User: Which surface of the target does this binder cover? The target is a post-transcriptional regulator from Salisediminibacterium halotolerans, possibly one domain of it, and the design is a 75-residue minibinder.

Target sequence: MGSHLIQINPYDKRMSIKIEGLFSEHDWTELLQSYKDNRSLISPQSYNIELDCLSFPLQSDYQWHLLERCYNFFNSESFQQISFITNQSKQHIDHSFRHAALNEQFANLQWREV

Starting binder: DSRRAAKLFFIELYKHLFEERRDSDDPQMKAYYARYEALAAEFESGGDDELSDEFLDELESLLEAYAAYVRKAAQ

The predicted pose of the binder on its target:
């Protein structure tokens, strides 16, 4: 169903999180523990974070809102740069993310298309 | 319910963030922490099925206000 992978690259000072599929309660629990474990190995103030959403469904306002919540949390952890990786167009991102988002200030957020 | 599980996931993430800053000298951070402690005691004492959506929304709202304060203070 849902799955994740977290990797730390100390040479590039990057934490990479990949999320896939529809998350069950178990999948959220596994992600939480995995993040806590990996987070304990770094200082976010010295790292960038990447969230790979290529295989994560972004079909509803709820799912776009989840990305806003991820941004707010990563920003509160003081990661230097926050990147979301998606196959969505910039026009669709601007429409859907802004429509779902409650926070209109995303100063250190980058969207990367592949 | 996956939506409730996602809400609990973010609550648990923000608890971690609060715990890292529990010893701050910033008066506003102390105020957030005191409010968090009141809600956290109820959160830890209740089962997931026993906590109302209104309570979870209040806790989440507090955590978001904290996140916004931290972002502003970091500017």
């Amino acid at each position: 169903m849902g799955s994740h992978l977290i990797q730390i690259n100390p040479y590039d000072k990057r934490m990479s999180i990949k999320i896939e599929g529809l998350f069950s309660e178990h999948d959220w629990t596994e992600l939480l523990q995995s993040y806590k474990d990996n987070r304990s190995l770094i200082s976010p103030q010295s790292y960038n974070i990447e969230l790979d959403c290529l295989s994560f469904p972004l079909q509803s306002d709820y799912q776009w809102h989840l990305l806003e919540r991820c941004y707010n949390f990563f920003n509160s952890e003081s990661f230097q740069q926050i990147s979301f990786i998606t196959n969505q167009s910039k026009q669709h991102i601007d429409h859907s993310f802004r429509h779902a988002a409650l926070n209109e200030q995303f100063a250190n957020l980058q969207w990367r298309e592949v | 319910d996956s939506r409730r599980a996602a809400k609990l996931f973010f609550i648990e993430l923000y608890k971690h963030l609060f715990e890292e800053r529990r010893d701050s000298d910033d008066p506003q951070m102390k105020a957030y922490y005191a409010r968090y402690e009141a809600l956290a005691a109820e959160f830890e004492s209740g089962g997931d099925d026993e906590l109302s959506d209104e309570f979870l929304d209040e806790l989440e709202s507090l955590l978001e206000a904290y996140a916004a304060y931290v972002r502003k203070a970091a500017q």

Model: It covers a mostly helical face, where the target's hydrophobic W28, L31, L32, Y35 and F73 lie alongside charged residues such as E25, R39 and R69. Binder helix 1 runs across this face, and helix 3 reaches target R69 and N75. All structures and binding outcomes here are computed rather than measured. Each candidate mutates the incumbent, the best binder so far, and is compared with it.

User: Binder M29, in helix 2, has no lasting target contact. True or false: M29V changes predicted binding very little.

Model: True. Valine makes no lasting contact either, which probably explains the tolerance. The starting design remains the incumbent.

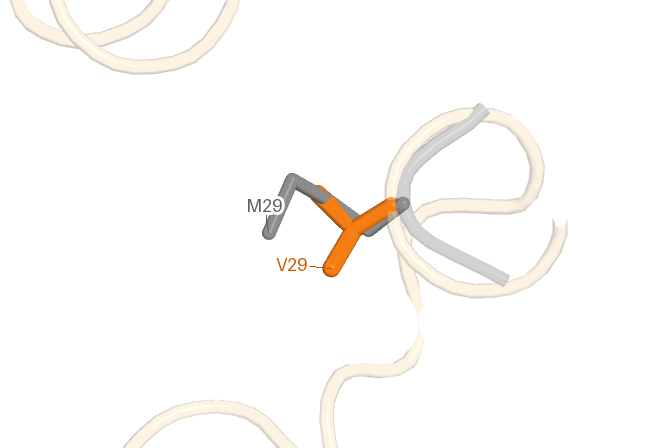
M29V, with the old side chain gray and the new one orange; target residues, blue in close-ups, are too distant to appear here. The close-ups each come from a single predicted structure, whose polar contacts are dashed; the text counts only contacts that most of the models share.

User: Binder F10, in helix 1, rests against target R69 and C70. Does F10E impair predicted binding?

Model: Yes, severely. No reliable bound arrangement emerges. Despite the positive R69 nearby, glutamate probably cannot replace the ring's nonpolar contact, and burying a charge is costly.

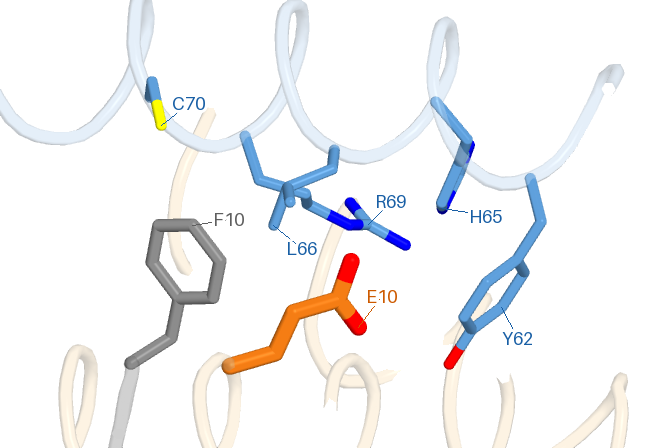
F10E with target Y62, H65, L66, R69 and C70.

User: Report the expected outcome of F10Y, at that same contact with target R69 and C70.

Model: Likely greatly impaired, with the binder's placement uncertain. Tyrosine adds only a hydroxyl, suggesting that this site lacks room or a hydrogen-bond partner for a polar tip.

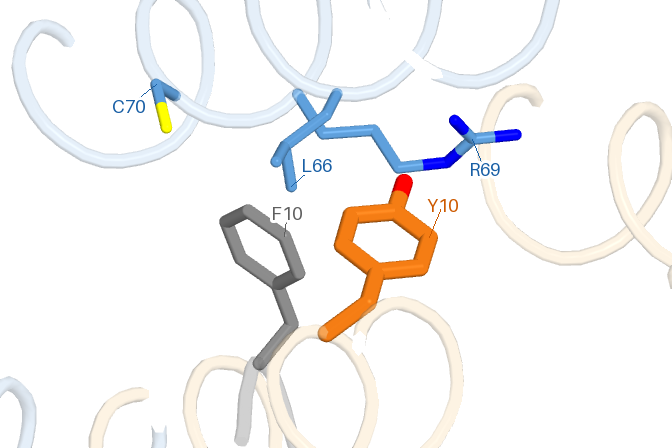
F10Y beside target L66, R69 and C70.

User: Binder F9, in helix 1, nestles against target W28, L31 and L32. True or false: F9Y changes predicted binding very little.

Model: False; predicted binding deteriorates sharply, and no dependable complex emerges. The added hydroxyl may crowd these hydrophobic residues or shed its water without compensation.

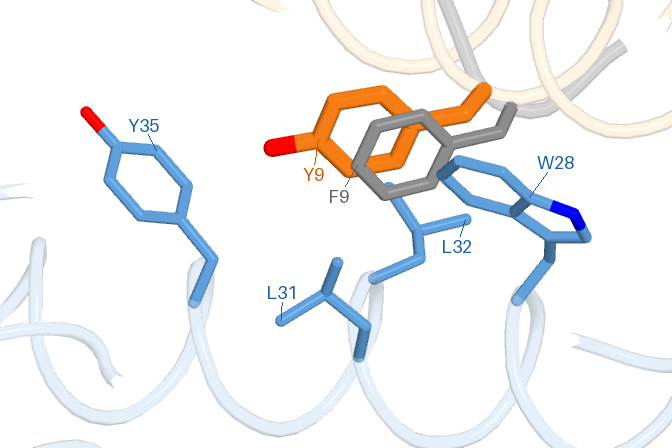
F9Y laid onto the earlier pose, with target W28, L31, L32 and Y35.

User: Binder F10 touches target R69 and C70, while in helix 3, E60 forms a salt bridge with target R69 and R71 touches target N75. Do F10G, E60Q and R71G together impair predicted binding?

Model: Yes, heavily, and the binder cannot be placed reliably. Losing a ring, neutralizing a salt bridge and putting flexible glycines into helices could all contribute.

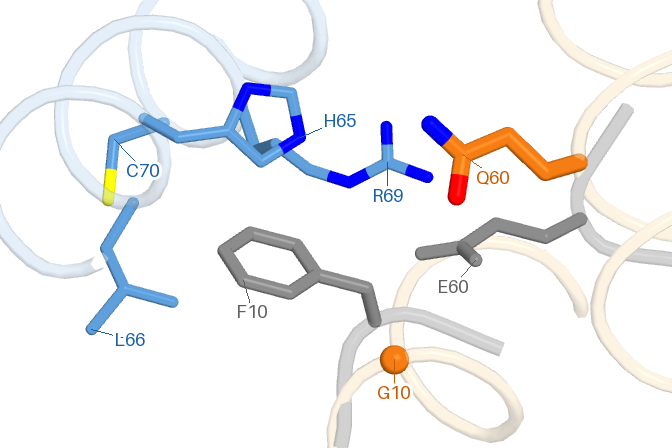
E60Q and F10G superimposed on the earlier pose, with target H65, L66, R69 and C70.

User: Binder L13, in helix 1, sits against target L32, Y35 and F73. Report the expected outcome of L13N.

Model: Likely much weaker than the incumbent, with no trustworthy bound structure. Asparagine is close to leucine in size, so its polar amide is the probable mismatch with this hydrophobic patch.

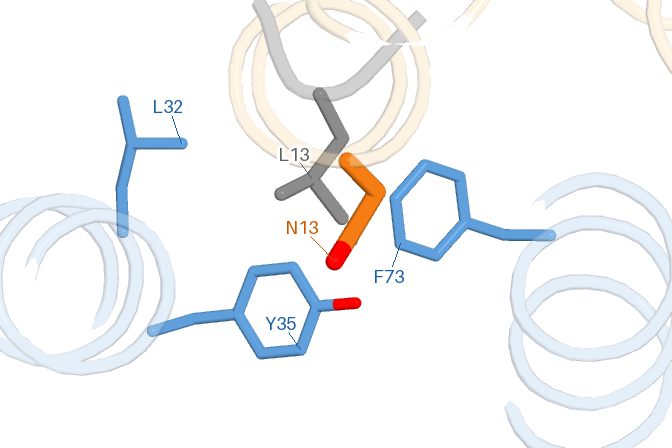
L13N laid onto the earlier pose, with target L32, Y35 and F73.

User: In helix 1, binder F9 touches target W28, L31 and L32, E12 touches target L32, and Y14 touches target F73. True or false: combining F9V, E12W and Y14W changes predicted binding very little.

Model: False; predicted binding falls steeply, leaving the new contacts uncertain. Valine may underfill the ring's site and the tryptophans may crowd the interface, but their effects cannot be separated.

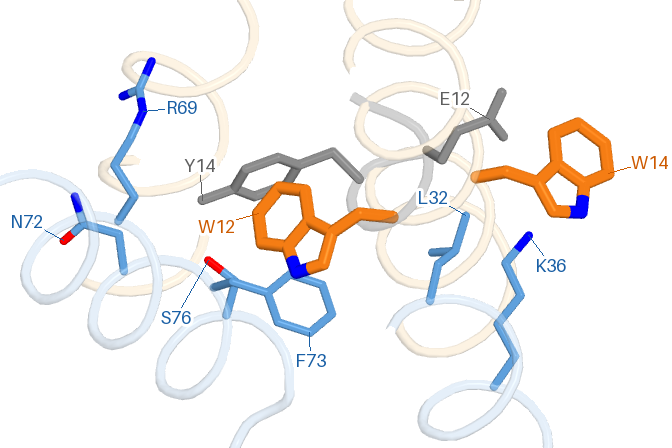
E12W and Y14W overlaid on the earlier pose, with target L32, K36, R69, N72, F73 and S76.

User: Binder R3, near the start of helix 1, leans on target Y62. Does R3E impair predicted binding?

Model: No, it improves predicted binding, and R3E joins the incumbent. Glutamate still touches target Y62. Elsewhere, binder H16 and L17 gain contacts with target K36 and F73, respectively. The local contact does not explain the gain, though a negative charge often stabilizes a helix's first turn.

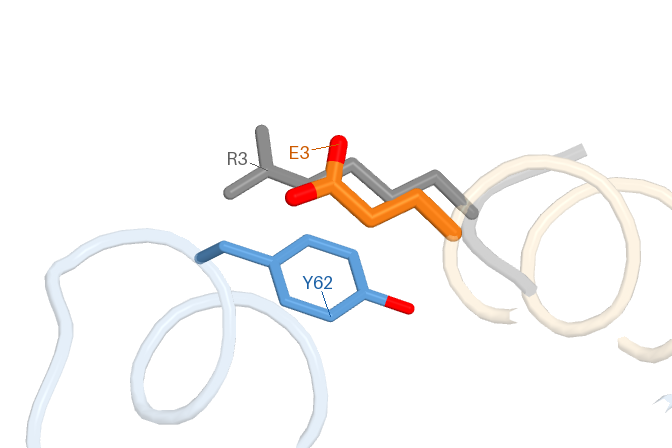
R3E beside target Y62.

User: Binder Y14 lies against target F73. Report the expected outcome of Y14W alone.

Model: Likely impaired relative to the incumbent. Tryptophan still touches target F73, but binder L17 loses its contact with that ring, and binder R21 loses a salt bridge to target E77. The extra bulk may disturb neighboring interactions.

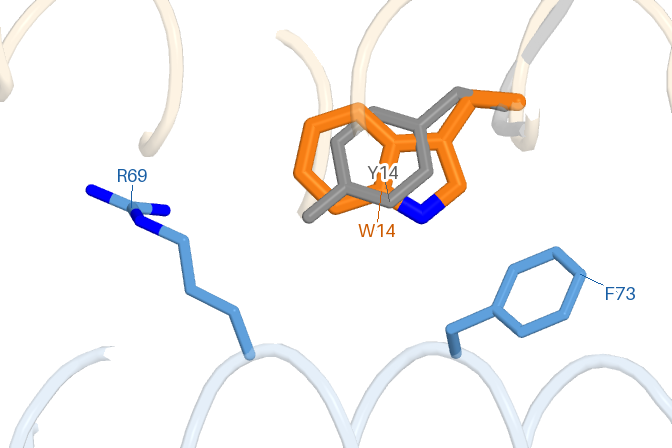
Y14W with target R69 and F73.

User: Binder E3 touches target Y62, F10 touches target R69 and C70, and E12 touches target L32. True or false: E3K, F10L and E12D together change predicted binding very little.

Model: False; predicted binding deteriorates greatly. K3 and D12 keep their partners, and L10 meets target L66 and R69, while binder A5 and L13 lose contact with target W28 and Y35, respectively. Reversing the charge at position 3 may undo the earlier gain, but no single mutation can be blamed.

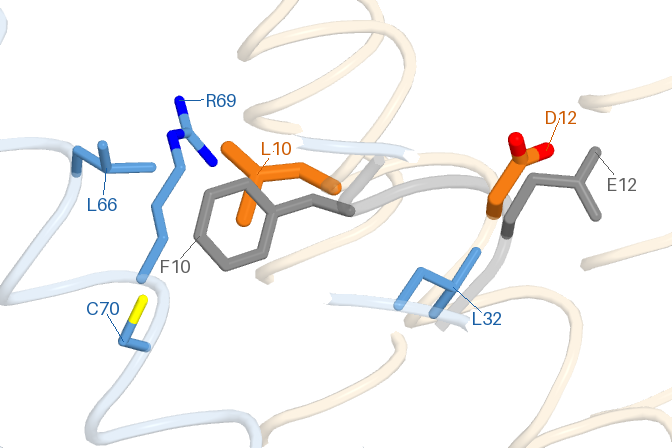
F10L and E12D with target L32, L66, R69 and C70.

User: Binder A5, in helix 1, contacts target E25 and W28. In helix 3, L56 contacts target R69 and V70 grazes target S78. Do A5K, L56I and V70I impair predicted binding?

Model: Yes, this candidate is predicted to bind less well. K5 forms a salt bridge with target E25 but leaves W28, I56 has no lasting contact, and I70 grazes target S76. The binder also shifts, so lost packing may outweigh the new charge pair.

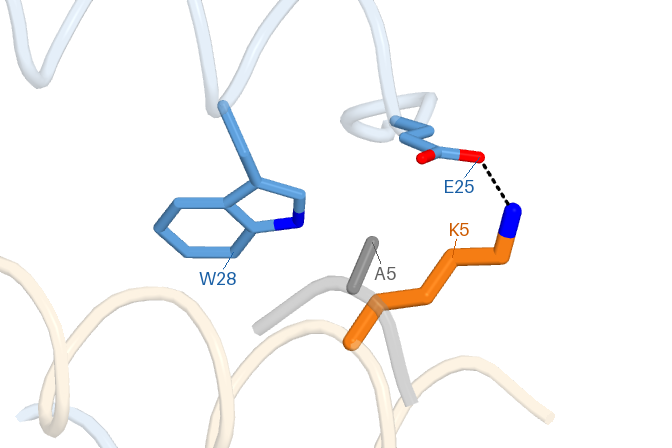
A5K beside target E25 and W28.

User: Binder S2, in helix 1, hydrogen-bonds to the backbone of target F23. Report the expected outcome of S2Q.

Model: Likely improved, so the incumbent now carries S2Q and R3E. Glutamine trades that bond for light contact with target L22, F23, W28 and Y62, and the backbone of binder E3 gains a hydrogen bond to target Y62. The longer side chain may seat this helix end better.

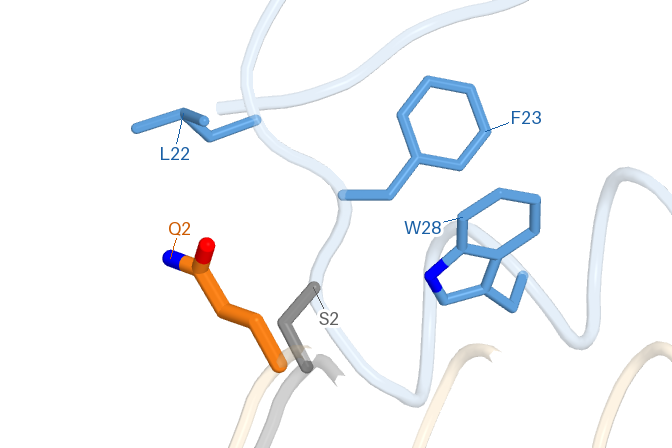
S2Q with target L22, F23 and W28.

User: In helix 1, binder A6 touches target W28 and Y62, while K15 has no regular partner. In helix 3, E64 touches target N72. True or false: A6M, K15S and E64M together change predicted binding very little.

Model: True, and the incumbent stays. M6 additionally reaches target L66, S15 remains free, and M64 still touches target N72. Salt bridges form and break elsewhere, so gains and losses may cancel.

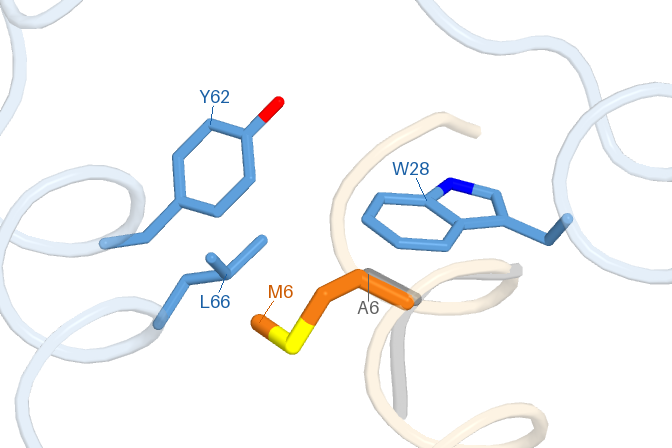
A6M with target W28, Y62 and L66.

User: Binder H16, in helix 1, touches target K36. In helix 3, R71 hydrogen-bonds to target N75 and the F79 backbone, while A73 has no lasting contact. Do H16D, R71K and A73L impair predicted binding?

Model: Yes, modelled binding weakens. D16 gains a salt bridge with target K36 and L73 stays unengaged, but K71 keeps only the bond to target N75. Losing the backbone bond may matter, though this candidate does not isolate it.

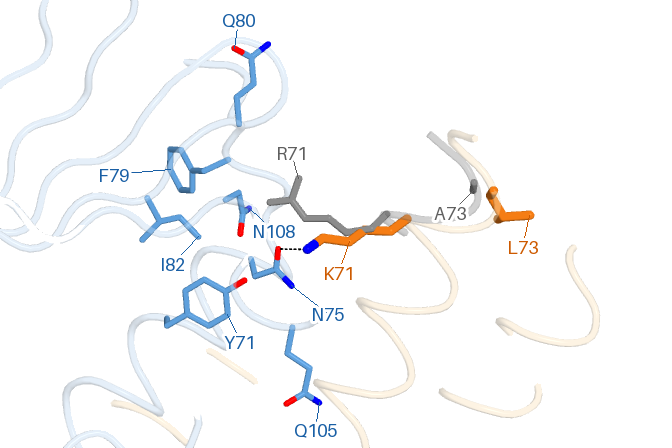
R71K and A73L with target residues including N75, F79, Q80 and N108.

User: Binder A6 meets target W28 and Y62, and F9 meets target W28, L31 and L32. In helix 3, L63 touches target S76 and hydrogen-bonds to it through its own backbone. Report the expected outcome of A6R, F9L and L63F.

Model: Likely severely impaired, with no credible placement on the target. Bulkier residues at positions 6 and 63 could crowd the interface, while leucine could leave a gap at position 9.

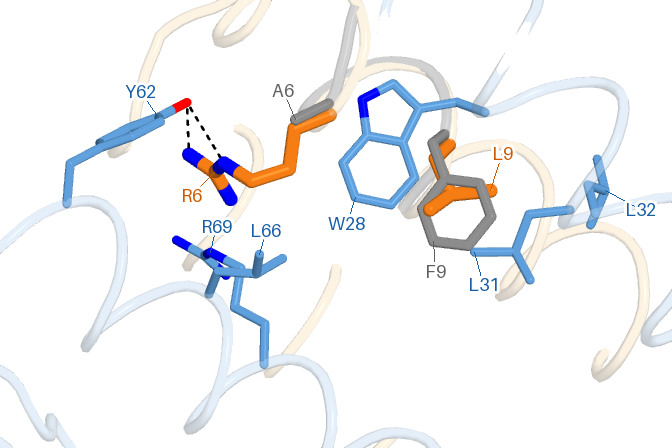
A6R and F9L with target W28, L31, L32, Y62, L66 and R69.

User: Binder R71 bonds to target N75 and the F79 backbone. True or false: R71K alone changes predicted binding very little.

Model: False; predicted binding deteriorates. Lysine loses both hydrogen bonds and only brushes target S78. In this setting, arginine's branched tip probably links partners that lysine's single amine cannot span.

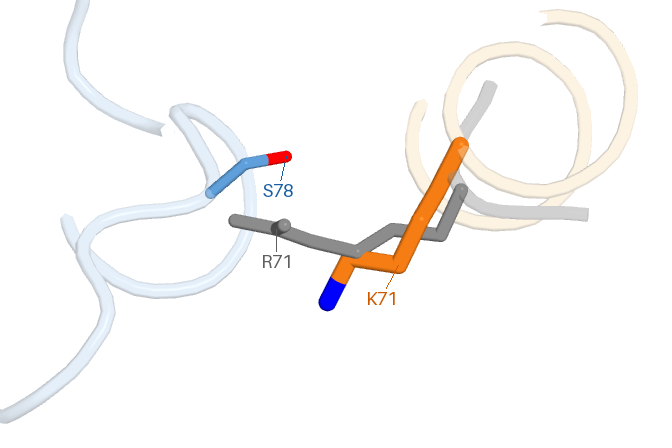
R71K near target S78, with the old binder laid onto the new pose.

User: Binder F9 covers target W28, L31 and L32. Does F9L alone impair predicted binding?

Model: Yes, by a wide margin. Leucine keeps target W28 and L32 but misses L31, and binder A6 and L13 lose their respective contacts with target W28 and Y35. Together with F9Y, this suggests that the site needs both phenylalanine's reach and its nonpolar tip.

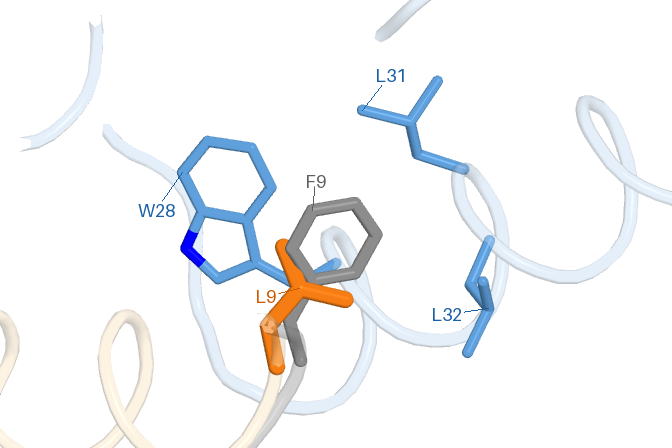
F9L with target W28, L31 and L32.

User: Binder F10 now contacts target L66, R69 and C70. Report the expected outcome of F10I.

Model: Likely comparable to the incumbent, which keeps F10. Isoleucine holds target L66 and R69 but loses C70. A suitably shaped hydrophobic side chain apparently suffices here, even without a ring.

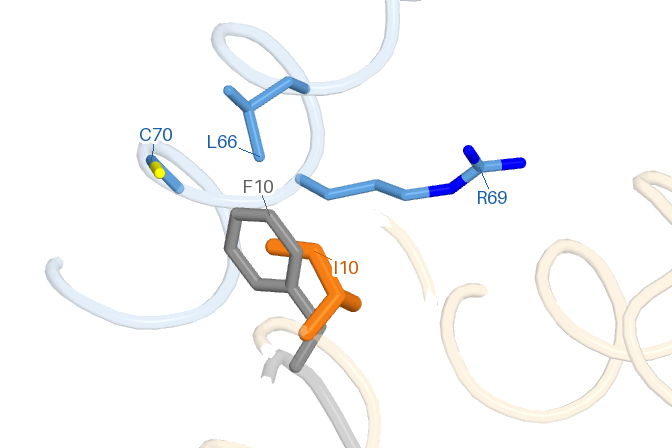
F10I with target L66, R69 and C70.

User: Binder K7, in helix 1, grazes target Y62. In helix 3, D57 grazes target R69, and R71 bonds to target N75 and the F79 backbone. True or false: K7V, D57L and R71K together change predicted binding very little.

Model: False; predicted binding improves, and all three mutations enter the incumbent. V7 brushes target R69, L57 has no lasting contact, and K71 lies against target N75 and F106. Binder Q2 gains a hydrogen bond to target Y62, and binder L8 meets target E25. Since R71K alone is unfavorable, K7V, D57L or both probably compensate indirectly; their own sparse contacts do not explain how.

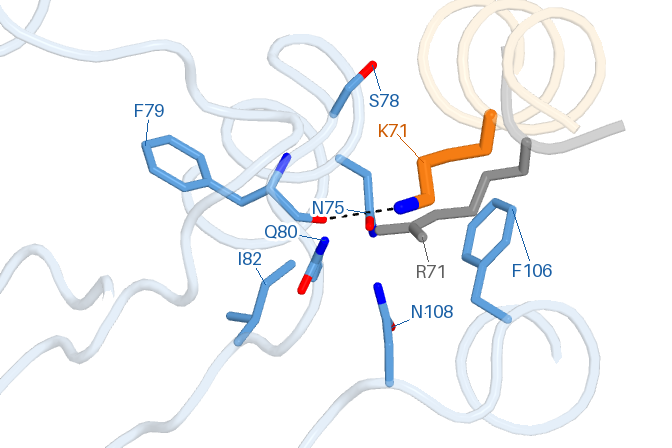
R71K with target residues including N75, S78, F79 and F106.

User: Which design comes out best, and what does this target want from a binder?

Model: The best carries S2Q, R3E, K7V, D57L and R71K, and is predicted to bind far better than the start, with a confidently modelled interface.

Final binder: DQERAAVLFFIELYKHLFEERRDSDDPQMKAYYARYEALAAEFESGGDDELSDEFLLELESLLEAYAAYVKKAAQ

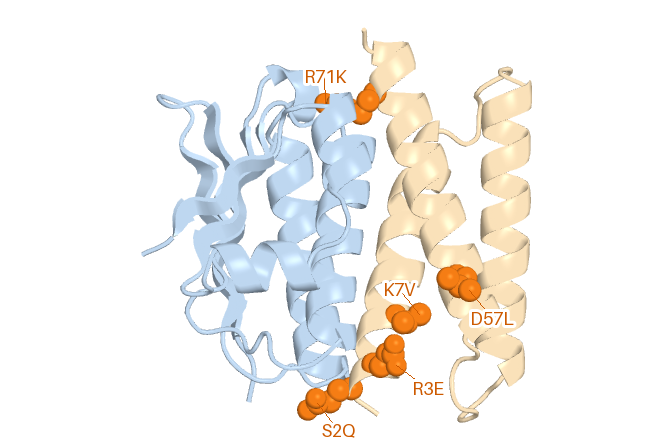
The final complex, with the target pale blue, the binder pale orange and side chains that differ from the start as orange spheres.

The predictions favor a hydrophobic stripe along binder helix 1: phenylalanine at position 9 against target W28, L31 and L32, phenylalanine or isoleucine at 10 against target L66 and R69, and leucine at 13 against target L32, Y35 and F73. At binder position 14, beside target F73, they prefer tyrosine to tryptophan.

Around that core, they favor binder Q2 and E3 near target Y62. The best design also pairs binder E20, R21 and E60 with target R39, E77 and R69, respectively, although no candidate isolates those salt bridges. At binder position 71, near target N75, arginine beats lysine as a lone change, and lysine appears in an improved design only alongside K7V and D57L.

The predictions disfavor polar groups at binder positions 9, 10 and 13, even one extra hydroxyl on either ring, and a smaller side chain at 9. They also caution against judging a design by a new salt bridge, since several candidates gain one and still have weaker predicted binding.